# Antibody substitutions against proteasome assembly chaperone 3

The starting design is an antibody Fv whose heavy chain lies against a helix of proteasome assembly chaperone 3 from Debaryomycetaceae, while its light chain meets a nearby loop. Structures and effects on binding all come from computation, not experiment.

Target: MTHLIEEININGIDYTIVITFNSKAHSKAPMSIYINQQGNQEMGDYIYTISSYSTYLNNSTNNDQIKSLNQLLVKKFNVPIFLNISGDIGTTSNVELFRSIVDLVEHSKSN

Starting design: VH: QVQLQESGPGLVEPSGTLSLTCAVSGGSKEYFRGWTWVRQTPGTGLEWIGEISYSGFTYYNPSLKSRVTISVDKSKNQFSLKLSSVIAADTAAYYCARSKSLSSSLLYWGQGTLVTVSS VL: DIQMTQSPSSLSASVGDRVSITCRASQNIYRNLNWYQQKPGKAPKLLINAASKLQSGVPSRVSGSGSGTDFTLTISSLQSEDFATYYCQQGFSNLWTFGQGTKVEIK

Co-folded model of the target and the binder:
Amino acid sequence: MTHLIEEININGIDYTIVITFNSKAHSKAPMSIYINQQGNQEMGDYIYTISSYSTYLNNSTNNDQIKSLNQLLVKKFNVPIFLNISGDIGTTSNVELFRSIVDLVEHSKSN
Amino acid sequence: QVQLQESGPGLVEPSGTLSLTCAVSGGSKEYFRGWTWVRQTPGTGLEWIGEISYSGFTYYNPSLKSRVTISVDKSKNQFSLKLSSVIAADTAAYYCARSKSLSSSLLYWGQGTLVTVSS
Amino acid sequence: DIQMTQSPSSLSASVGDRVSITCRASQNIYRNLNWYQQKPGKAPKLLINAASKLQSGVPSRVSGSGSGTDFTLTISSLQSEDFATYYCQQGFSNLWTFGQGTKVEIK
């Protein structure tokens, strides 16, 4: 199992991103992604997506941003994904979050 | 420490293609946002040309988008700029740059190379 | 397109003076503002990211402040090595833009 822990600054706000995945070829193991605004202690939104189907494990907001993002991530990585976002991600677009997560995983494979 | 060096022809004919390569040397195991080109025209300020991310996502200045291509060869640790259909206004110092982390700030810069568009 | 406006375009000051350079964004960019210093014949040098975070090796007399649309770079006691042009740059969108620059001349 590969574990990535990175601190990033998006829109002047500090976040911790934690990504857990199996890097072995042809693995079907689920990927786990946690995005936390530093200092936030709430669980936030938590979603599981497999193929095109999503189910919320916790839904503290009533918006579809996390669902749309996780659908993109599952399409990209082709495994089921648990995605948790804790905190206010402000006006950060799904495109920027998606890019950051993909780049982190790809960087880890070059190390 | 990360070092960047631009290379390519310093003179390009009008309507031709400006082509530059940036060689990246030195090592950091830190994650970074991507590879960037910036230019500075004589008597004017800095202009962002575009960026290619580690995974190959490209973002281009809309004013240049129809003429610009940025690419990366990760096996050679090099990235390139092509700007087609050049005009005199494309005469500038061209810099390659890179962030240190996933931020939008440009920590590492090449020394710059002057490209002149002239017949 | 987010336009960045710097003021003043140039200034002259003596060693020991306090100088301030402002940068205004055409829309809210939160704290996504970077400052660069450039000396003639050299590449820009990053001084400050995220409006106020000082880069390693930058003297403590240099500081940045602001959020939203209005940002300030301050040099509290100008030194001879601070003679340069300063640029702000927004990194909020995936279309980055620079201010037009402020030239600081030492009297």

Numbering is sequential along each chain; antibody residues are marked heavy or light, and unmarked residues are the target's. Heavy CDR-H1 meets Leu104, His107 and Ser108; CDR-H2 follows the helix from Phe98 to Ser110; CDR-H3 reaches Ile8. Each step modifies the incumbent, the best design so far.

## Heavy Tyr54Leu and Ser55Thr

Problem: What do these CDR-H2 substitutions do?

Solution: Predicted binding is sharply reduced, with no reliable pose. Heavy Tyr54 had packed against Glu106 and His107 and hydrogen-bonded to Ser110, which leucine's side chain cannot do. Threonine's branch may also disturb heavy Ser55's bonds to Asp103.

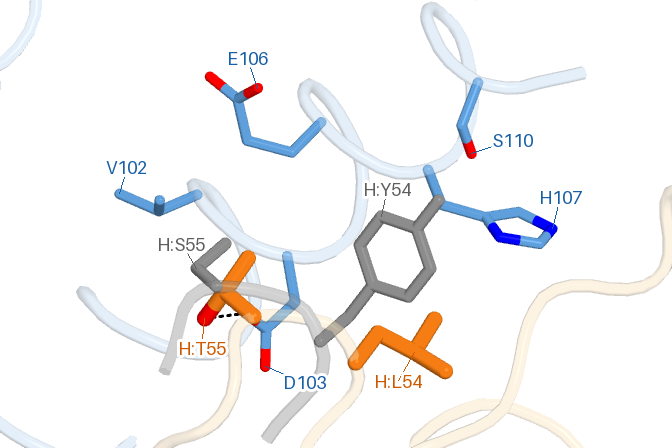
Heavy Tyr54Leu and Ser55Thr near Asp103, His107 and Ser110, with old side chains gray, new ones orange and target residues blue. Here and below, any dashes link polar atoms that lie close in one sampled model; the text goes by what most predictions agree on, which may be fewer bonds.

## Light Tyr30Arg and Phe92Leu

Problem: How does this light-chain pair fare?

Solution: The modelled interface improves, and both are kept. Light Arg30 grazes Asn11 and Ile13 instead of Asn11 and Thr91, while light Leu92 still packs against Asn11. These small shifts leave the gain unexplained.

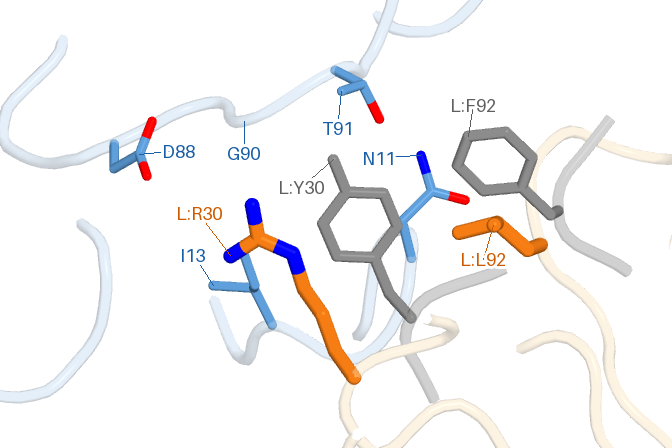
Light Tyr30Arg and Phe92Leu near Asn11, Ile13 and Thr91.

## Heavy Tyr31Ser and Phe57Tyr, light Asn32Arg

Problem: What follows from changing three loops together?

Solution: The variant scores far below the incumbent and cannot be placed confidently. Serine probably cannot span heavy Tyr31's contacts with Glu6, Leu104, His107 and Ser108, though the other substitutions also alter packing residues.

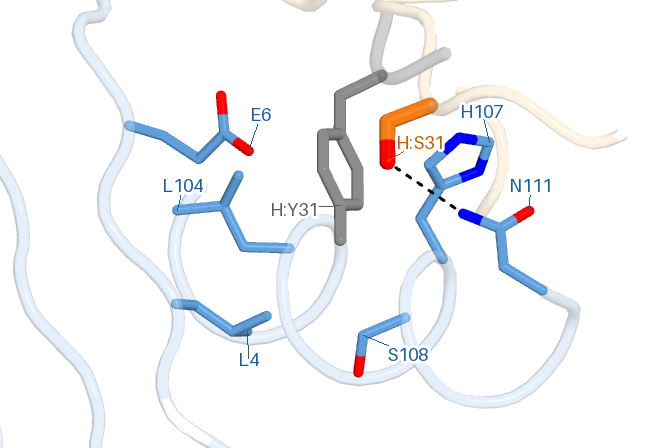
Heavy Tyr31Ser near Glu6, Leu104 and His107.

## Heavy Tyr31Gln and Ser55Tyr

Problem: What happens with glutamine and tyrosine here?

Solution: Predicted binding is essentially unchanged, so the incumbent stays. Heavy Gln31 loses Ser108 but hydrogen-bonds to His107 and the Leu104 backbone. Heavy Tyr55 keeps its backbone bond to Asp103 and trades the side-chain one for Lys76. Gains and losses may cancel.

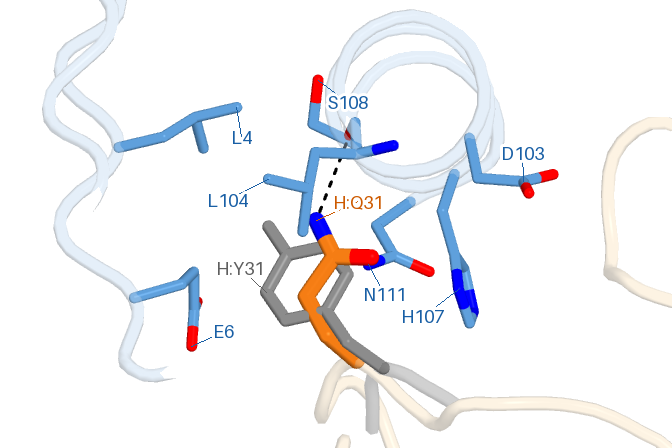
Heavy Tyr31Gln near Glu6, Leu104 and His107.

## Heavy Tyr31Thr and Ser53Leu, light Asn32Thr

Problem: How do two threonines and a leucine compare?

Solution: They are expected to hurt badly, and the pose becomes uncertain. Leucine lacks the hydroxyl linking heavy Ser53 to Asp103, and threonine shortens heavy position 31. Either could contribute, as could the change beside Asn11.

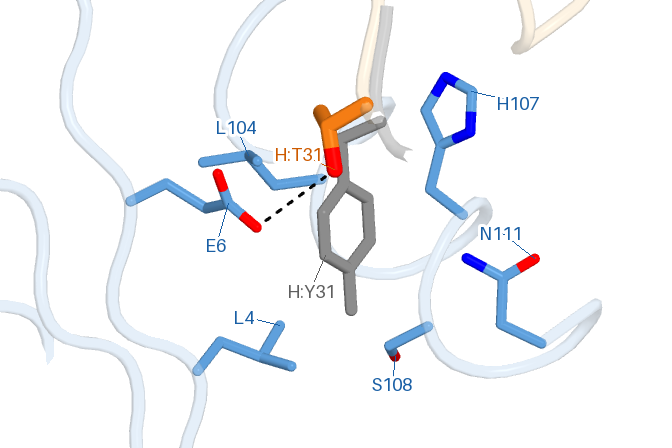
Heavy Tyr31Thr near Leu104, His107 and Ser108.

## Heavy Glu30Thr, light Asn94Leu

Problem: What do these CDR-H1 and CDR-L3 substitutions bring?

Solution: The modelled interface deteriorates. As before, the positions only brush His107 and Glu96, respectively. Heavy Arg33 even gains a salt bridge to Glu96, so the contacts do not explain the decline.

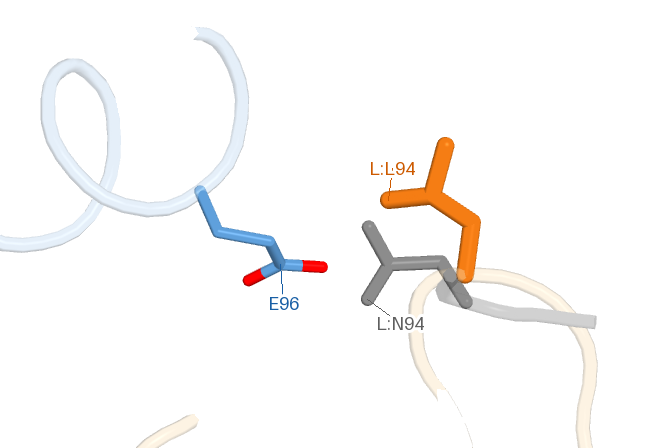
Light Asn94Leu near Glu96.

## Heavy Tyr54Ser and Phe57Tyr

Problem: Does moving a tyrosine along CDR-H2 matter?

Solution: It is expected to reduce affinity greatly, and no dependable pose emerges. Serine probably cannot cover Glu106, His107 and Ser110, while heavy Tyr57 adds a hydroxyl where phenylalanine met Arg99 and Val102.

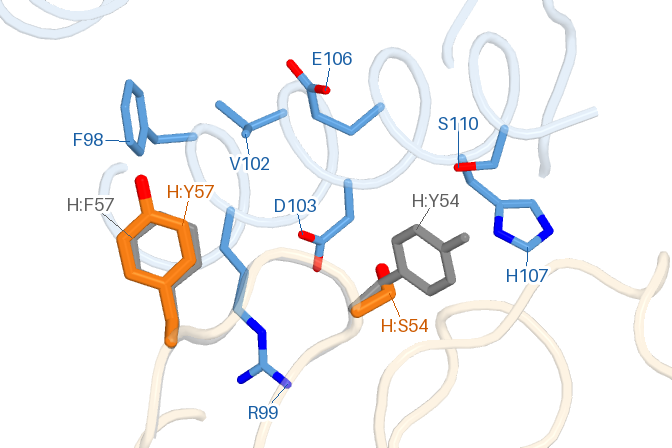
Heavy Tyr54Ser and Phe57Tyr near Arg99, Val102 and His107.

## Heavy Lys29Leu and Phe57Trp

Problem: What comes of leucine and tryptophan here?

Solution: Predicted binding falls steeply, leaving the placement unresolved. Heavy Lys29 had bonded to Asn111 through its backbone, which leucine could also do. Tryptophan crowding Arg99 and Val102 is therefore a plausible, unisolated cause.

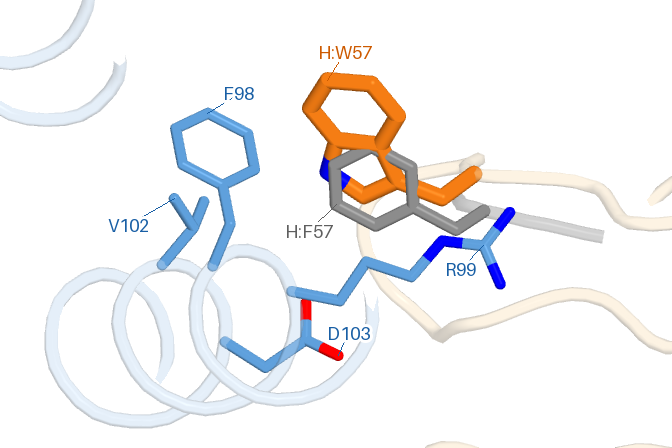
Heavy Phe57Trp near Arg99 and Val102.

## Heavy Phe32Ile, light Ser93Gly

Problem: How do two smaller residues perform?

Solution: They score below the incumbent. Heavy Ile32 still packs against His107, and both new residues gain backbone hydrogen bonds. However, heavy Tyr31 loses Ser108 and heavy Ser53 loses Asp103, suggesting a less favorable seating.

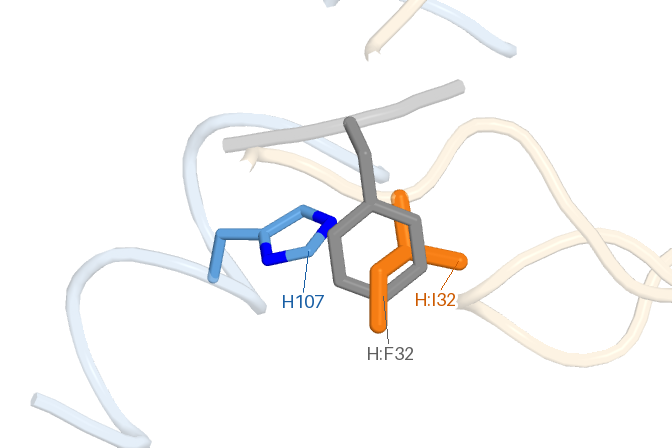
Heavy Phe32Ile near His107.

## Heavy Ser55Pro, light Arg30Leu and Asn32Asp

Problem: What is this trio's effect?

Solution: It is expected to hurt severely, with no trustworthy pose. Proline lacks serine's hydroxyl and backbone NH, probably disrupting the bonds to Asp103. The light substitutions also make the surface facing Asn11 more negative.

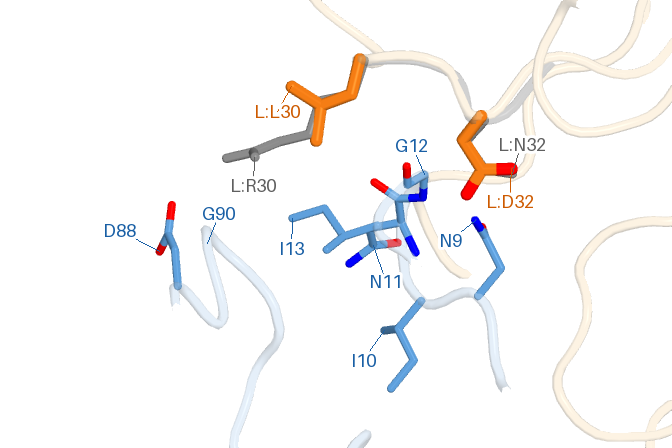
Light Asn32Asp and Arg30Leu near Asn11 and Ile13, overlaid on the incumbent's pose.

## Heavy Tyr54Leu, light Arg30Ser

Problem: How does this leucine fare with a different partner?

Solution: Predicted binding is greatly reduced, and the pose is again unreliable. Light Arg30 only grazed the target, making the loss of heavy Tyr54's ring and hydroxyl the likelier cause.

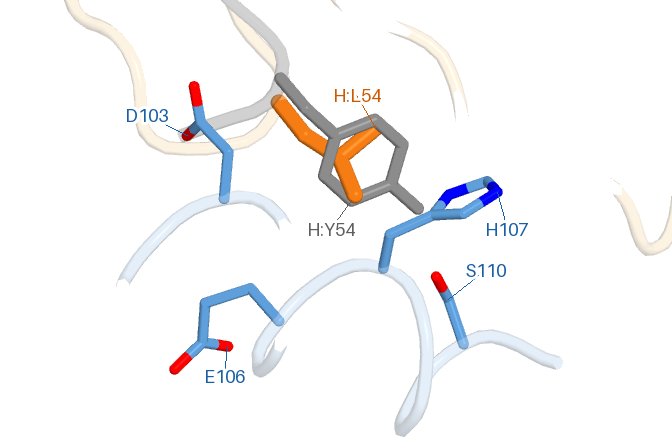
Heavy Tyr54Leu near Glu106, His107 and Ser110.

## Heavy Ser53Asp and Tyr54Trp, light Asn94Glu

Problem: What do two acids and a tryptophan do?

Solution: The variant scores far lower and lacks a credible pose. The acids may repel Asp103 and Glu96, respectively, while tryptophan cannot reproduce tyrosine's hydroxyl bond to Ser110.

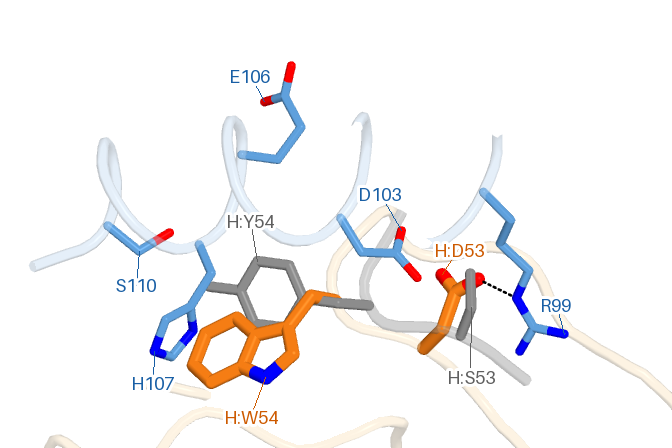
Heavy Ser53Asp and Tyr54Trp near Asp103, His107 and Ser110.

## Heavy Phe32Asn and Thr58Leu

Problem: How does this exchange of polarities turn out?

Solution: It is expected to reduce affinity. Heavy Asn32 only skims His107, where phenylalanine packed, and heavy Leu58 loses a faint Arg99 contact. Heavy Tyr31 again loses Ser108, hinting that phenylalanine supports its neighbor.

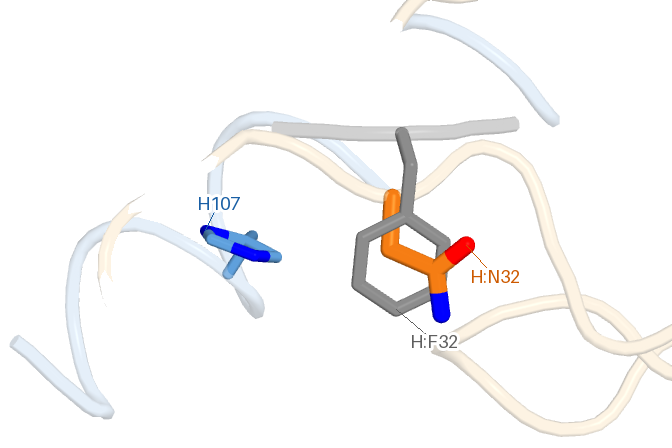
Heavy Phe32Asn near His107.

## Heavy Ser104Thr and Ser105Pro

Problem: What follows from replacing two CDR-H3 serines?

Solution: Predicted binding is greatly improved, and both substitutions carry forward. Neither position steadily touches the target before or after, but heavy Leu102 gains a backbone-to-backbone hydrogen bond with Asn9. The more constrained residues may shape the loop to fit this strand.

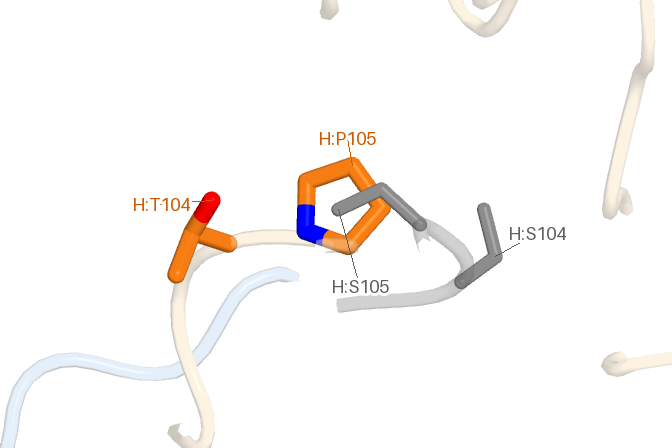
Heavy Ser104Thr and Ser105Pro, with the earlier binder overlaid on the new pose and no target residue close enough to draw.

## Heavy Glu30Ser, light Leu95Pro

Problem: What about serine in CDR-H1 with proline in CDR-L3?

Solution: The modelled interface deteriorates markedly. Heavy position 30 still grazes His107, and light position 95 still makes no steady contact. The contacts offer no explanation; proline might distort CDR-L3.

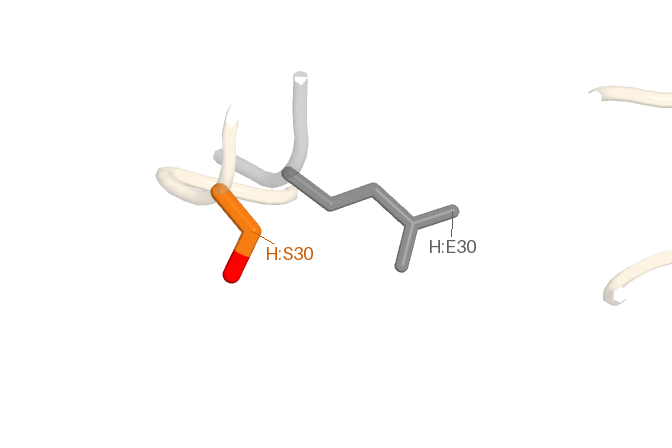
Heavy Glu30Ser, with no target residue close enough to draw.

## Heavy Tyr54His and Ser55Pro

Problem: Can histidine and proline serve in CDR-H2?

Solution: They score far below the incumbent, without a settled pose. Shorter histidine may miss Ser110, and proline again removes the groups suited to bonding with Asp103.

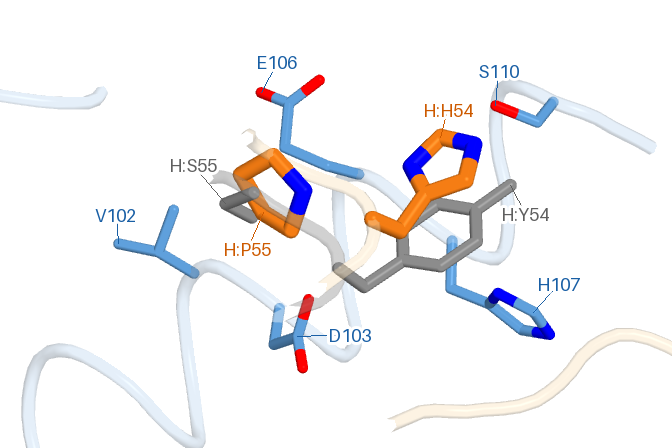
Heavy Tyr54His and Ser55Pro near Asp103, His107 and Ser110.

## Heavy Glu30Ser and Leu107Ala, light Asn94Tyr

Problem: How does this serine fare in new company?

Solution: The combination is expected to enhance affinity and becomes the incumbent. Heavy Ser30 gains a backbone bond to His107 as heavy Phe32 loses one. Light Tyr94 grazes Glu96, and heavy Ala107 makes no steady contact. Heavy Tyr59 newly bonds to Glu96 and heavy Lys29 packs against Asn111, which may explain the shared gain.

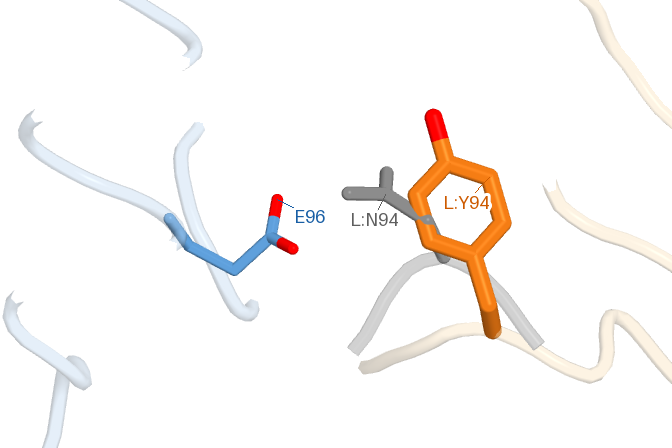
Light Asn94Tyr near Glu96.

## Heavy Ser30Tyr and Leu102Asp

Problem: What do tyrosine and aspartate do here?

Solution: Predicted binding is much reduced. Heavy Tyr30 retains the backbone bond to His107. Heavy Asp102 still touches Ile8 but loses Glu6 packing and the backbone-to-backbone bond with Asn9, bonding through its side chain instead. A carboxylate probably suits this partly hydrophobic, partly acidic strand poorly.

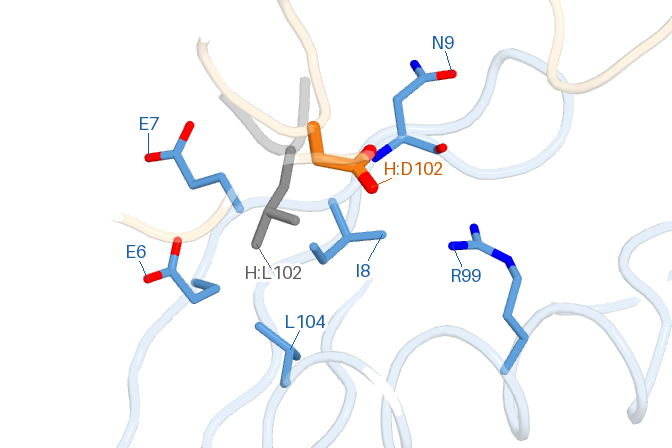
Heavy Leu102Asp near Glu6, Ile8 and Asn9.

## What the target wants

The best design scores far above the start, with a confidently modelled interface. It carries heavy Glu30Ser, Ser104Thr, Ser105Pro and Leu107Ala, plus light Tyr30Arg, Phe92Leu and Asn94Tyr.

Final design: VH: QVQLQESGPGLVEPSGTLSLTCAVSGGSKSYFRGWTWVRQTPGTGLEWIGEISYSGFTYYNPSLKSRVTISVDKSKNQFSLKLSSVIAADTAAYYCARSKSLSTPLAYWGQGTLVTVSS VL: DIQMTQSPSSLSASVGDRVSITCRASQNIRRNLNWYQQKPGKAPKLLINAASKLQSGVPSRVSGSGSGTDFTLTISSLQSEDFATYYCQQGLSYLWTFGQGTKVEIK

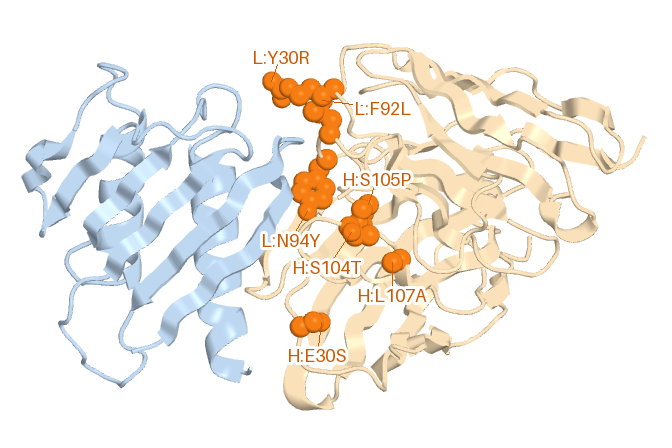
The final complex, with the target pale blue, the binder pale orange and substituted side chains as orange spheres.

Substitutions always came in groups, so individual preferences are inferences. Along the helix, the predictions favor heavy Tyr54 against Glu106, His107 and Ser110, heavy Phe57 against Arg99 and Val102, and heavy Phe32 against His107. Heavy position 31 appears to need reach, from tyrosine or possibly glutamine. Asp103 favors hydrogen-bond donors: heavy Ser53 and Ser55, with tyrosine tolerated at 55 in one pairing.

At the strand, the predictions favor hydrophobic heavy Leu102 against Ile8, its backbone paired with Asn9 and its loop carrying heavy Thr104 and Pro105. Light Arg30, Asn32 and Leu92 hold the region around Gly12 and Ile13. The predictions argue against replacing heavy Tyr54 or Phe57, putting short side chains at heavy 31, placing proline at heavy 55 or light 95, and adding acids beside the target's acidic residues.